The target is an HTH tetR-type domain-containing protein from Leuconostoc fallax.

Target sequence: MAVESTQDKILNAFIKLLGEVGFKSTTFNRIAEEAGVNPSTIFRNFHDKNGLLDSVVKRHIQDIDRVFDNIQLQGELEQDLITISDSFQKFQLDHREIILVGLQATFELPQVKAASEKVPLVFKTYITNYLNQMKHQGVLQSDADVEAMSLHLLWLNFGYFLTIIRFTDKTLLISQARFFETQIKPLARAWAK

Starting binder sequence: SKEEEDFLILAGIFQVHGQIAAGKPDNEELRKAMKSFAEKVKGTKFAEFFLEMLDVMSKSLKRNEKAQKIIKELKEILKSS

The predicted pose of the binder on its target:
């Protein structure tokens, strides 16, 4: 069993509080209480709240750089779009707190702004390359606008994620399986030759 | 607050996107709701973003005539003075 480091305890407490009360309301005293450490320990490891944020953003960027490493595609449009979307939903849920901070304070937190821009770019680049391959193979409509399709898929996945983080009453949500069935599959069918 | 209202408008824009993707633009009550929402977005800082998203959806769904019809109607509302 791996022992959680003091730095990991502090970062996980910070991430939790980011999700609960936002960046502005997350103080060293609250982080210290949540992590079970002295506030001076946080200062020694991270210096200030921006140092904590930089560390979370770095981990966020590292994870998006690896999101494609685990994707296994079959060359079948419907299932492949589900596989890509599932991987992206898992990334977004794992990083929901930093994504929420970006939506709330993008203009005031430049390191969050930079990370917020990288995530959609990495996704768009991956899906554009995939859709270009499908177009070359004759799987897509001959007049397919791959860039528009890539943006459409990106925004559809982000939109579903936004409903998850916006509505705490789960009866107002469709399941991920239902999202794939009612939105991703029909999109794939609309794109196919 | 202003931030909360902005988030609700943004979430609503993506909800319209999801409904068009689901192929439900012929539902009359949904069409009325989407048009009413577009009237609310008109004149806000999100109107240009919503228009850009509608343009992307139109290009993505070139052969979906039902989607093109509602997209055109929403764009007309957003562009009206």
């Amino acid at each position: 069993m791996a022992v959680e480091s003091t730095q990991d305890k502090i970062l996980n407490a910070f991430i939790k509080l980011l999700g609960e009360v936002g960046f502005k309301s997350t103080t060293f005293n609250r982080i210290a209480e949540e992590a079970g450490v002295n506030p001076s320990t946080i200062f020694r490891n991270f210096h200030d709240k921006n140092g904590l944020l930089d560390s979370v953003v770095k981990r966020h960027i590292q994870d998006i750089d690896r999101v494609f490493d685990n994707i296994q595609l079959q060359g079948e449009l419907e299932q492949d779009l589900i596989t890509i979307s599932d991987s992206f939903q898992k990334f977004q849920l794992d990083h929901r707190e930093i994504i929420l901070v970006g939506l709330q304070a993008t203009f005031e937190l430049p390191q969050v702004k930079a990370a917020s821009e990288k995530v959609p770019l990495v996704f768009k680049t991956y899906i554009t390359n995939y859709l270009n391959q499908m177009k070359h193979q004759g799987v897509l409509q001959s007049d397919a606008d791959v860039e528009a399709m890539s943006l459409h898929l990106l925004w559809l996945n982000f939109g579903y994620f936004l409903t998850i983080i916006r509505f705490t009453d789960k009866t107002l949500l469709i399941s991920q399986a239902r999202f794939f069935e009612t939105q991703i599959k029909p999109l794939a069918r609309a794109w196919a030759k | 607050s202003k931030e909360e209202e902005d988030f609700l408008i943004l979430a609503g824009i993506f909800q319209v996107h999801g409904q068009i993707a689901a192929g439900k633009p012929d539902n009359e009550e949904l069409r009325k709701a989407m048009k009413s929402f577009a009237e609310k977005v008109k004149g806000t800082k999100f109107a240009e973003f919503f228009l850009e998203m509608l343009d992307v959806m139109s290009k993505s769904l070139k052969r979906n005539e039902k989607a093109q019809k509602i997209i055109k109607e929403l764009k007309e509302i957003l562009k009206s003075s």

Every effect below comes from comparing predicted interfaces, so structures and outcomes alike are computed rather than measured.

What does Phe49→His do in the binder's third helix? It is computed to be neutral, so the starting design remains the current lead. Phe49 only grazes the target's Trp155, and histidine finds no lasting partner, so there is probably little to lose.

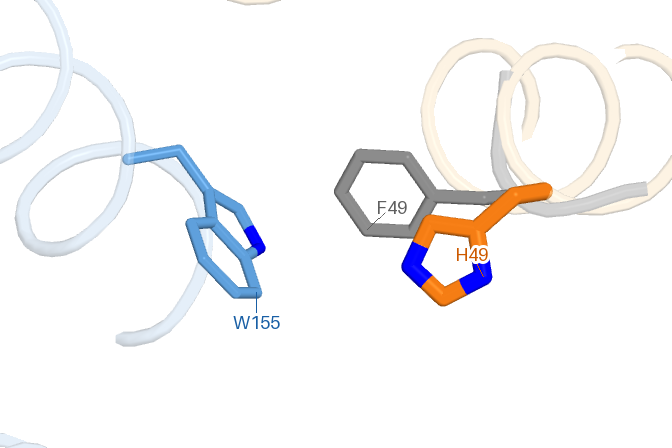
Phe49→His near the target's Trp155, with the old side chain in gray, the new one in orange and target residues in blue. In every panel, a dashed line is a polar contact in that particular model; only those that persist from model to model count as bonds in the text.

How does Phe14→Asp fare in the first helix? It is predicted to diminish binding and is dropped. Phenylalanine rests against the target's Trp155, Phe158, Gly159 and Leu162, while aspartate reaches only Gly159. A short, charged side chain likely leaves this hydrophobic patch uncovered and is costly to bury.

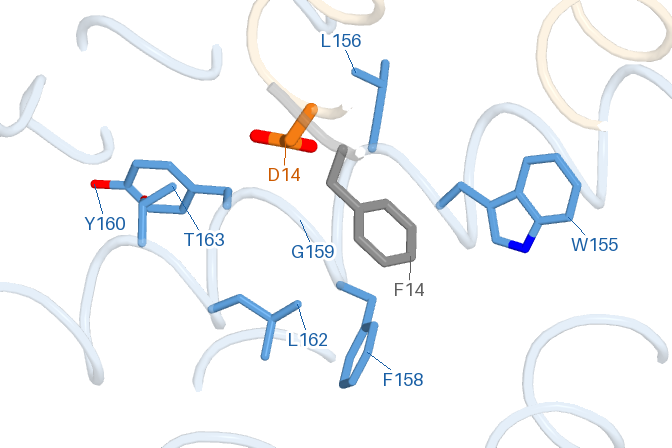
Phe14→Asp with the target's Trp155, Phe158, Gly159 and Leu162.

What about Ala22→Thr, farther along that helix? Predicted binding hardly moves, and alanine stays. Threonine turns a glancing contact with the target's Gln183 into real packing, but the binder's neighboring Ala21 loses the target's Leu156, among other shifts that may cancel out.

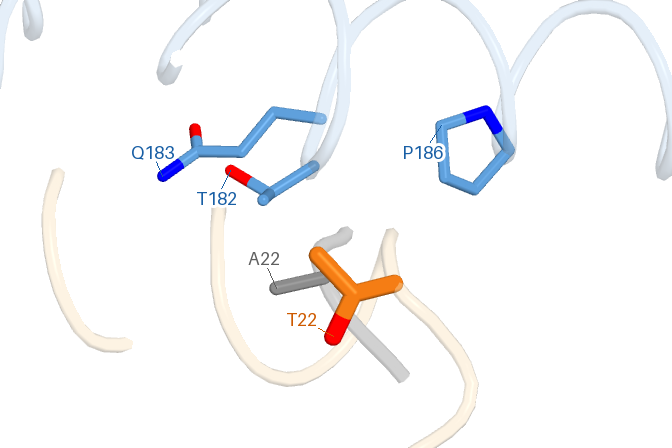
Ala22→Thr beside the target's Thr182, Gln183 and Pro186.

Does Met57→Ile in the third helix matter? It is predicted to boost binding, and this variant becomes the current lead. Both side chains lie against the target's His152. Elsewhere, binder Gln15 gains contact with target Thr163, and binder His17 loses its hydrogen bond to His152. The less flexible isoleucine may offer a steadier surface, though the contacts give no clear explanation.

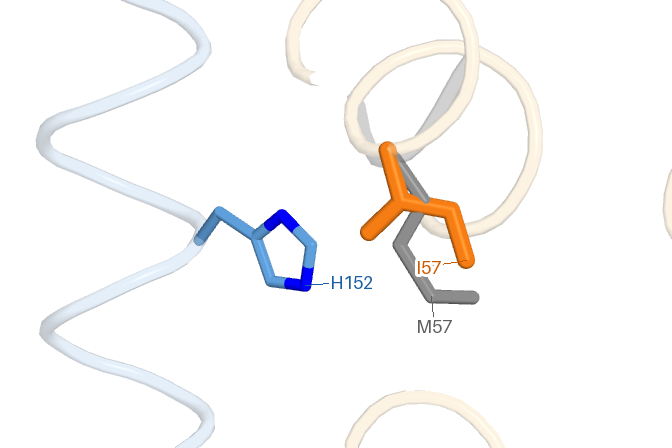
Met57→Ile next to the target's His152.

What happens with Phe14→Met? The mutation is computed to make little difference and is not kept. Methionine holds on to the target's Trp155 and Gly159 but gives up Phe158 and Leu162, while binder Glu4 gains a salt bridge to target Arg166. Set beside aspartate, this suggests that hydrophobic bulk matters more here than an aromatic ring.

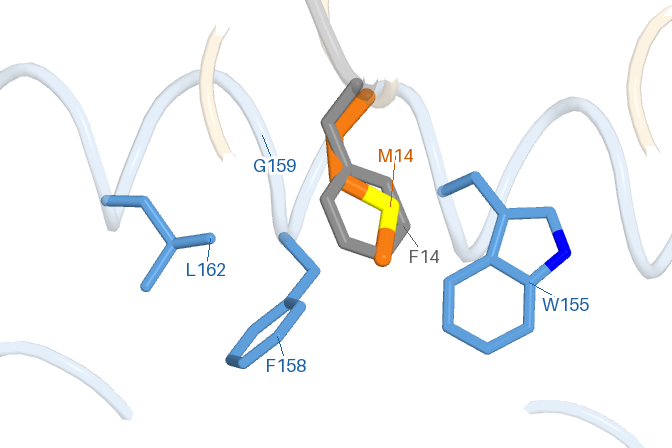
Phe14→Met with the target's Trp155, Phe158, Gly159 and Leu162.

And Phe7→Gln, early in the first helix? Predicted binding is about the same, so phenylalanine remains. Its ring packs against the target's Leu162, Ile165 and Arg166, whereas glutamine meets Leu103 and hydrogen-bonds to Arg166. Binder Glu4 also pairs with that arginine, so polar contacts may make up for the lost packing.

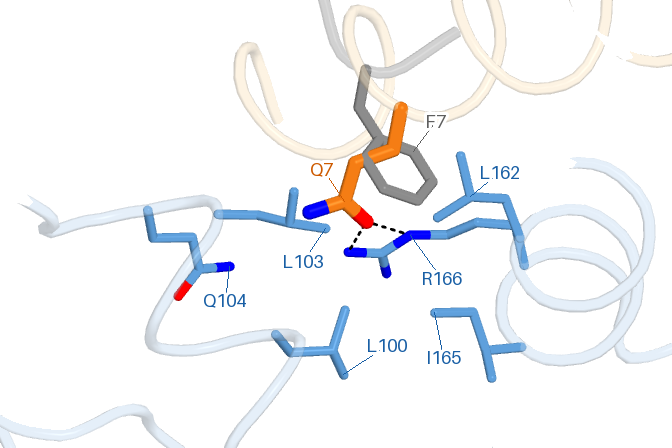
Phe7→Gln among the target's Leu103, Leu162, Ile165 and Arg166.

What comes of His17→Gln, also in the first helix? It is computed to be favorable and joins Ile57 in the current lead. Both residues sit against the target's Trp155 and Leu156. Histidine hydrogen-bonds to the backbone of each, but glutamine only to that of Trp155, so added contacts cannot explain the gain. Perhaps the flexible amide fits with less strain.

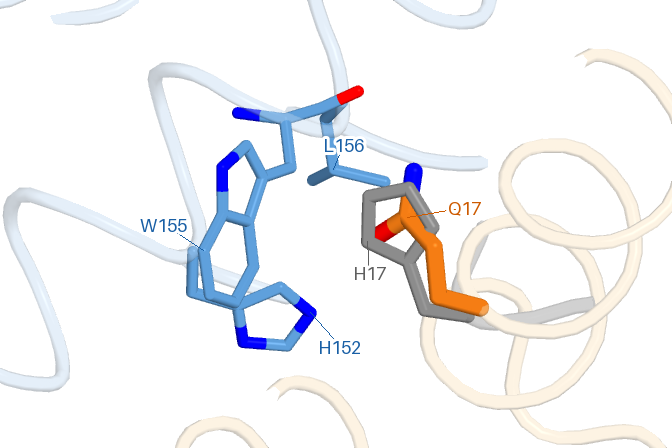
His17→Gln with the target's His152, Trp155 and Leu156.

How does the same position take Gln17→Lys? This is predicted to diminish binding sharply, and glutamine stays. Lysine still touches the target's Trp155 and Leu156 and adds His152, with the hydrogen bond moving from the backbone of Trp155 to that of His152. The likely cost is a positive charge partly shielded from water, with no acidic partner.

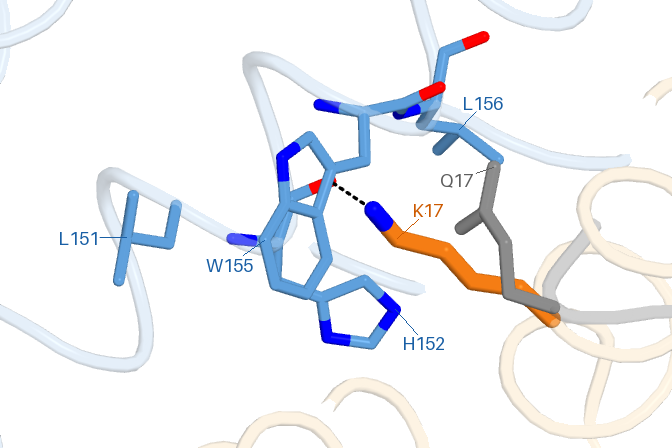
Gln17→Lys with the target's Leu151, His152, Trp155 and Leu156.

Does Lys59→Arg, late in the third helix, change anything? It is computed to be neutral and is left behind. Lysine already touches the target's Asp145, and arginine adds a salt bridge to it along with packing against Ala148. Salt bridges often gain little when water competes for both charges, which may apply here.

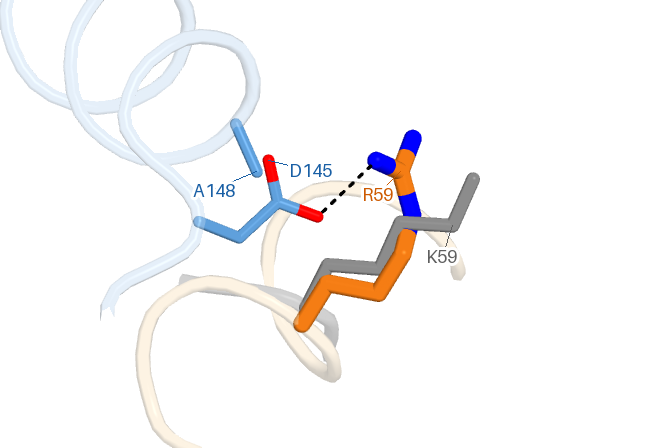
Lys59→Arg near the target's Asp145 and Ala148.

What does the pair Val56→Gly/Lys59→Ile do in that helix? The variant is computed to be unfavorable, and neither mutation is kept. Valine nestles against the target's Ala148, Leu151 and Trp155, while glycine merely skims Ala148 and Trp155. Isoleucine retains lysine's contact with target Asp145, without the complementary charge, and adds Ala148. Lost packing and glycine's tendency to loosen helices are plausible causes, but neither mutation is tested alone.

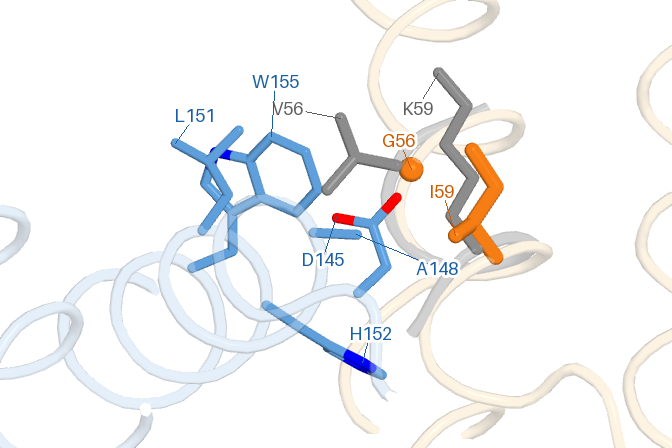
Val56→Gly/Lys59→Ile with the target's Asp145, Ala148, Leu151 and Trp155.

Back in the first helix, what about Gln17→Asn? Predicted binding holds level, and the current lead keeps glutamine. The shorter asparagine lets go of the target's Trp155, stays against Leu156 and hydrogen-bonds to His152. A neutral amide seems to matter more than its exact partner.

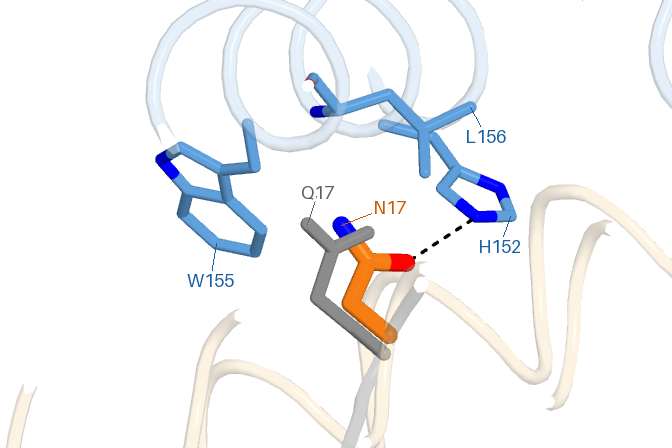
Gln17→Asn with the target's His152, Trp155 and Leu156.

How does the loop after the third helix respond to Lys62→Arg/Arg63→Gln? The pair is computed to have little effect and is not adopted. Arg62 preserves lysine's hydrogen bond to the backbone of target Asp143 and adds a salt bridge to Asp145. Gln63 replaces a salt bridge to Asp143 with hydrogen bonds to the target's Gln141 and Asp143. This looks like an even trade of polar contacts.

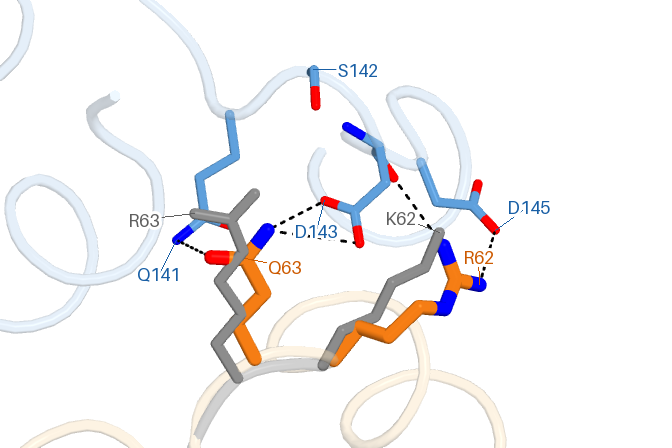
Lys62→Arg/Arg63→Gln beside the target's Gln141, Asp143 and Asp145.

What follows from Ala22→Gln in the first helix? Predicted binding is essentially unchanged, so alanine stays again. Glutamine leans on the target's Thr182, which alanine only brushes. As with threonine, extra contact here appears to be worth little.

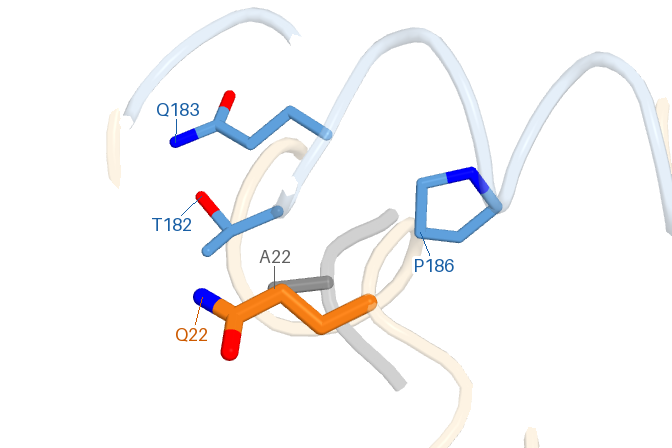
Ala22→Gln beside the target's Thr182, Gln183 and Pro186.

How does Glu52→Tyr/Met53→Leu fare in the third helix? It is predicted to boost binding, and both mutations enter the current lead. Glu52 has no consistent partner, but tyrosine both packs against and hydrogen-bonds to the target's Trp155. Leucine maintains methionine's contact with that tryptophan. Among other shifts, binder Leu8 and Ala11 reach target Phe167, and binder Val56 leaves Trp155. Better coverage of the large indole ring may explain the gain, though the credit belongs to the pair.

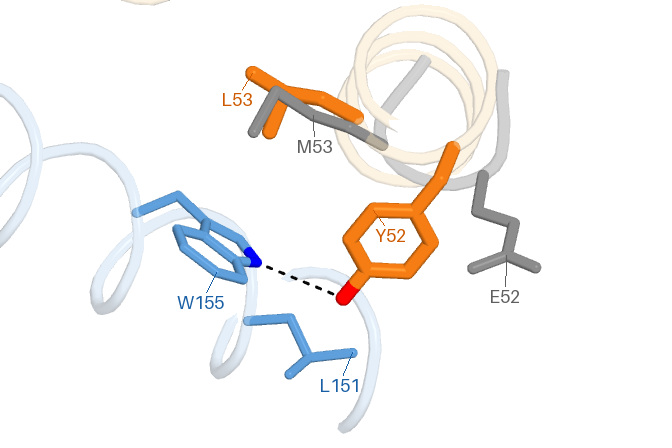
Glu52→Tyr/Met53→Leu with the target's Leu151 and Trp155.

Does Gly18→Ala in the first helix make a difference? It is computed to be neutral, and glycine remains. The added methyl group settles against the target's Gln183, whereas glycine scarcely reaches Gln183 or Leu156. That small addition is apparently too little to register.

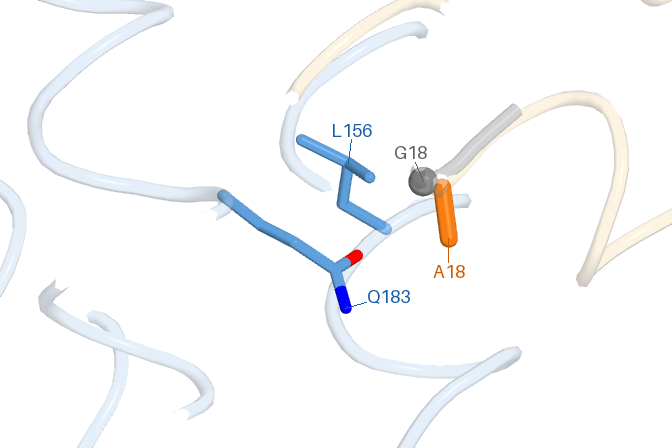
Gly18→Ala near the target's Leu156 and Gln183.

What does Ser60→Asn do at the end of the third helix? It is computed to be strongly unfavorable and is discarded. Serine tucks against the target's Ala148, Met149 and His152 and hydrogen-bonds to His152 and Trp191. Asparagine keeps most of this and adds bonds to the backbone of Ala148 and Met149, but loses the side-chain bond to Trp191. Meanwhile, binder Gln17 and Leu61 come away from His152, and binder Ala21 from Leu156. The larger residue probably crowds a tight site and wedges the surrounding surfaces apart.

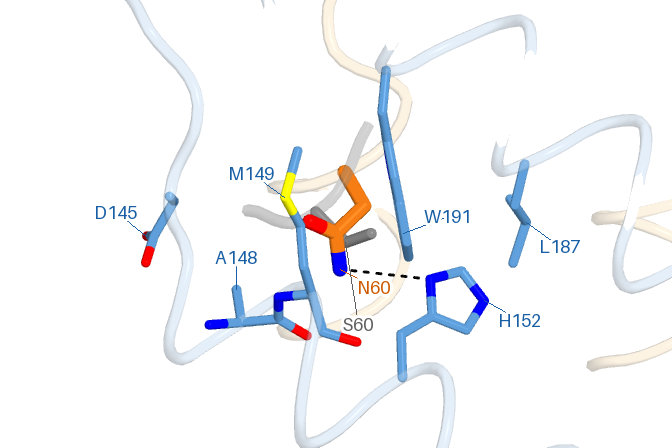
Ser60→Asn among the target's Ala148, Met149, His152 and Trp191.

The best design overall carries His17→Gln/Glu52→Tyr/Met53→Leu/Met57→Ile. It is predicted to bind far better than the starting design, and its interface is modelled with confidence.

Final binder sequence: SKEEEDFLILAGIFQVQGQIAAGKPDNEELRKAMKSFAEKVKGTKFAEFFLYLLDVISKSLKRNEKAQKIIKELKEILKSS

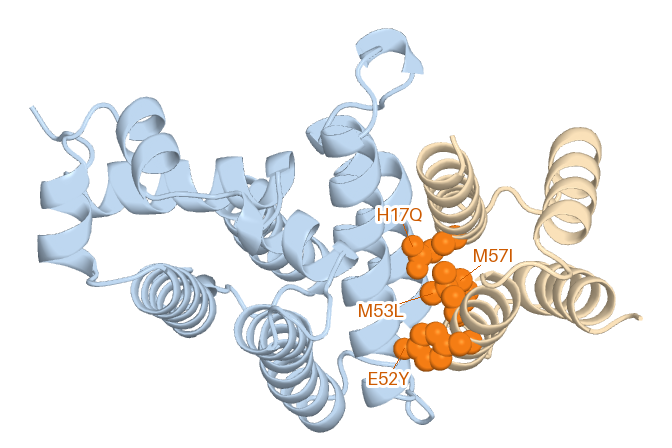
The whole final complex, with the target in pale blue, the binder in pale orange and the side chains that differ from the start as orange spheres.

For this target, the predictions favor a binder whose first and third helices cover the helical surface around the target's His152 and Trp155. Binder position 14 calls for a large hydrophobic residue, phenylalanine or methionine, and position 17 for a neutral amide, glutamine or asparagine. On the third helix, the preferred arrangement has Tyr52 and Leu53 together against the target's Trp155, Val56 and Ile57 against its His152, and a small Ser60 hydrogen-bonding to its His152 and Trp191.

Binder positions 7, 18, 22, 49, 62 and 63 accept the substitutions tried with little predicted change, as does position 59 when it stays positively charged. The predictions argue against aspartate at 14, lysine at 17, the combination of glycine at 56 with isoleucine at 59, and the bulkier asparagine at 60, even though it brings new hydrogen bonds.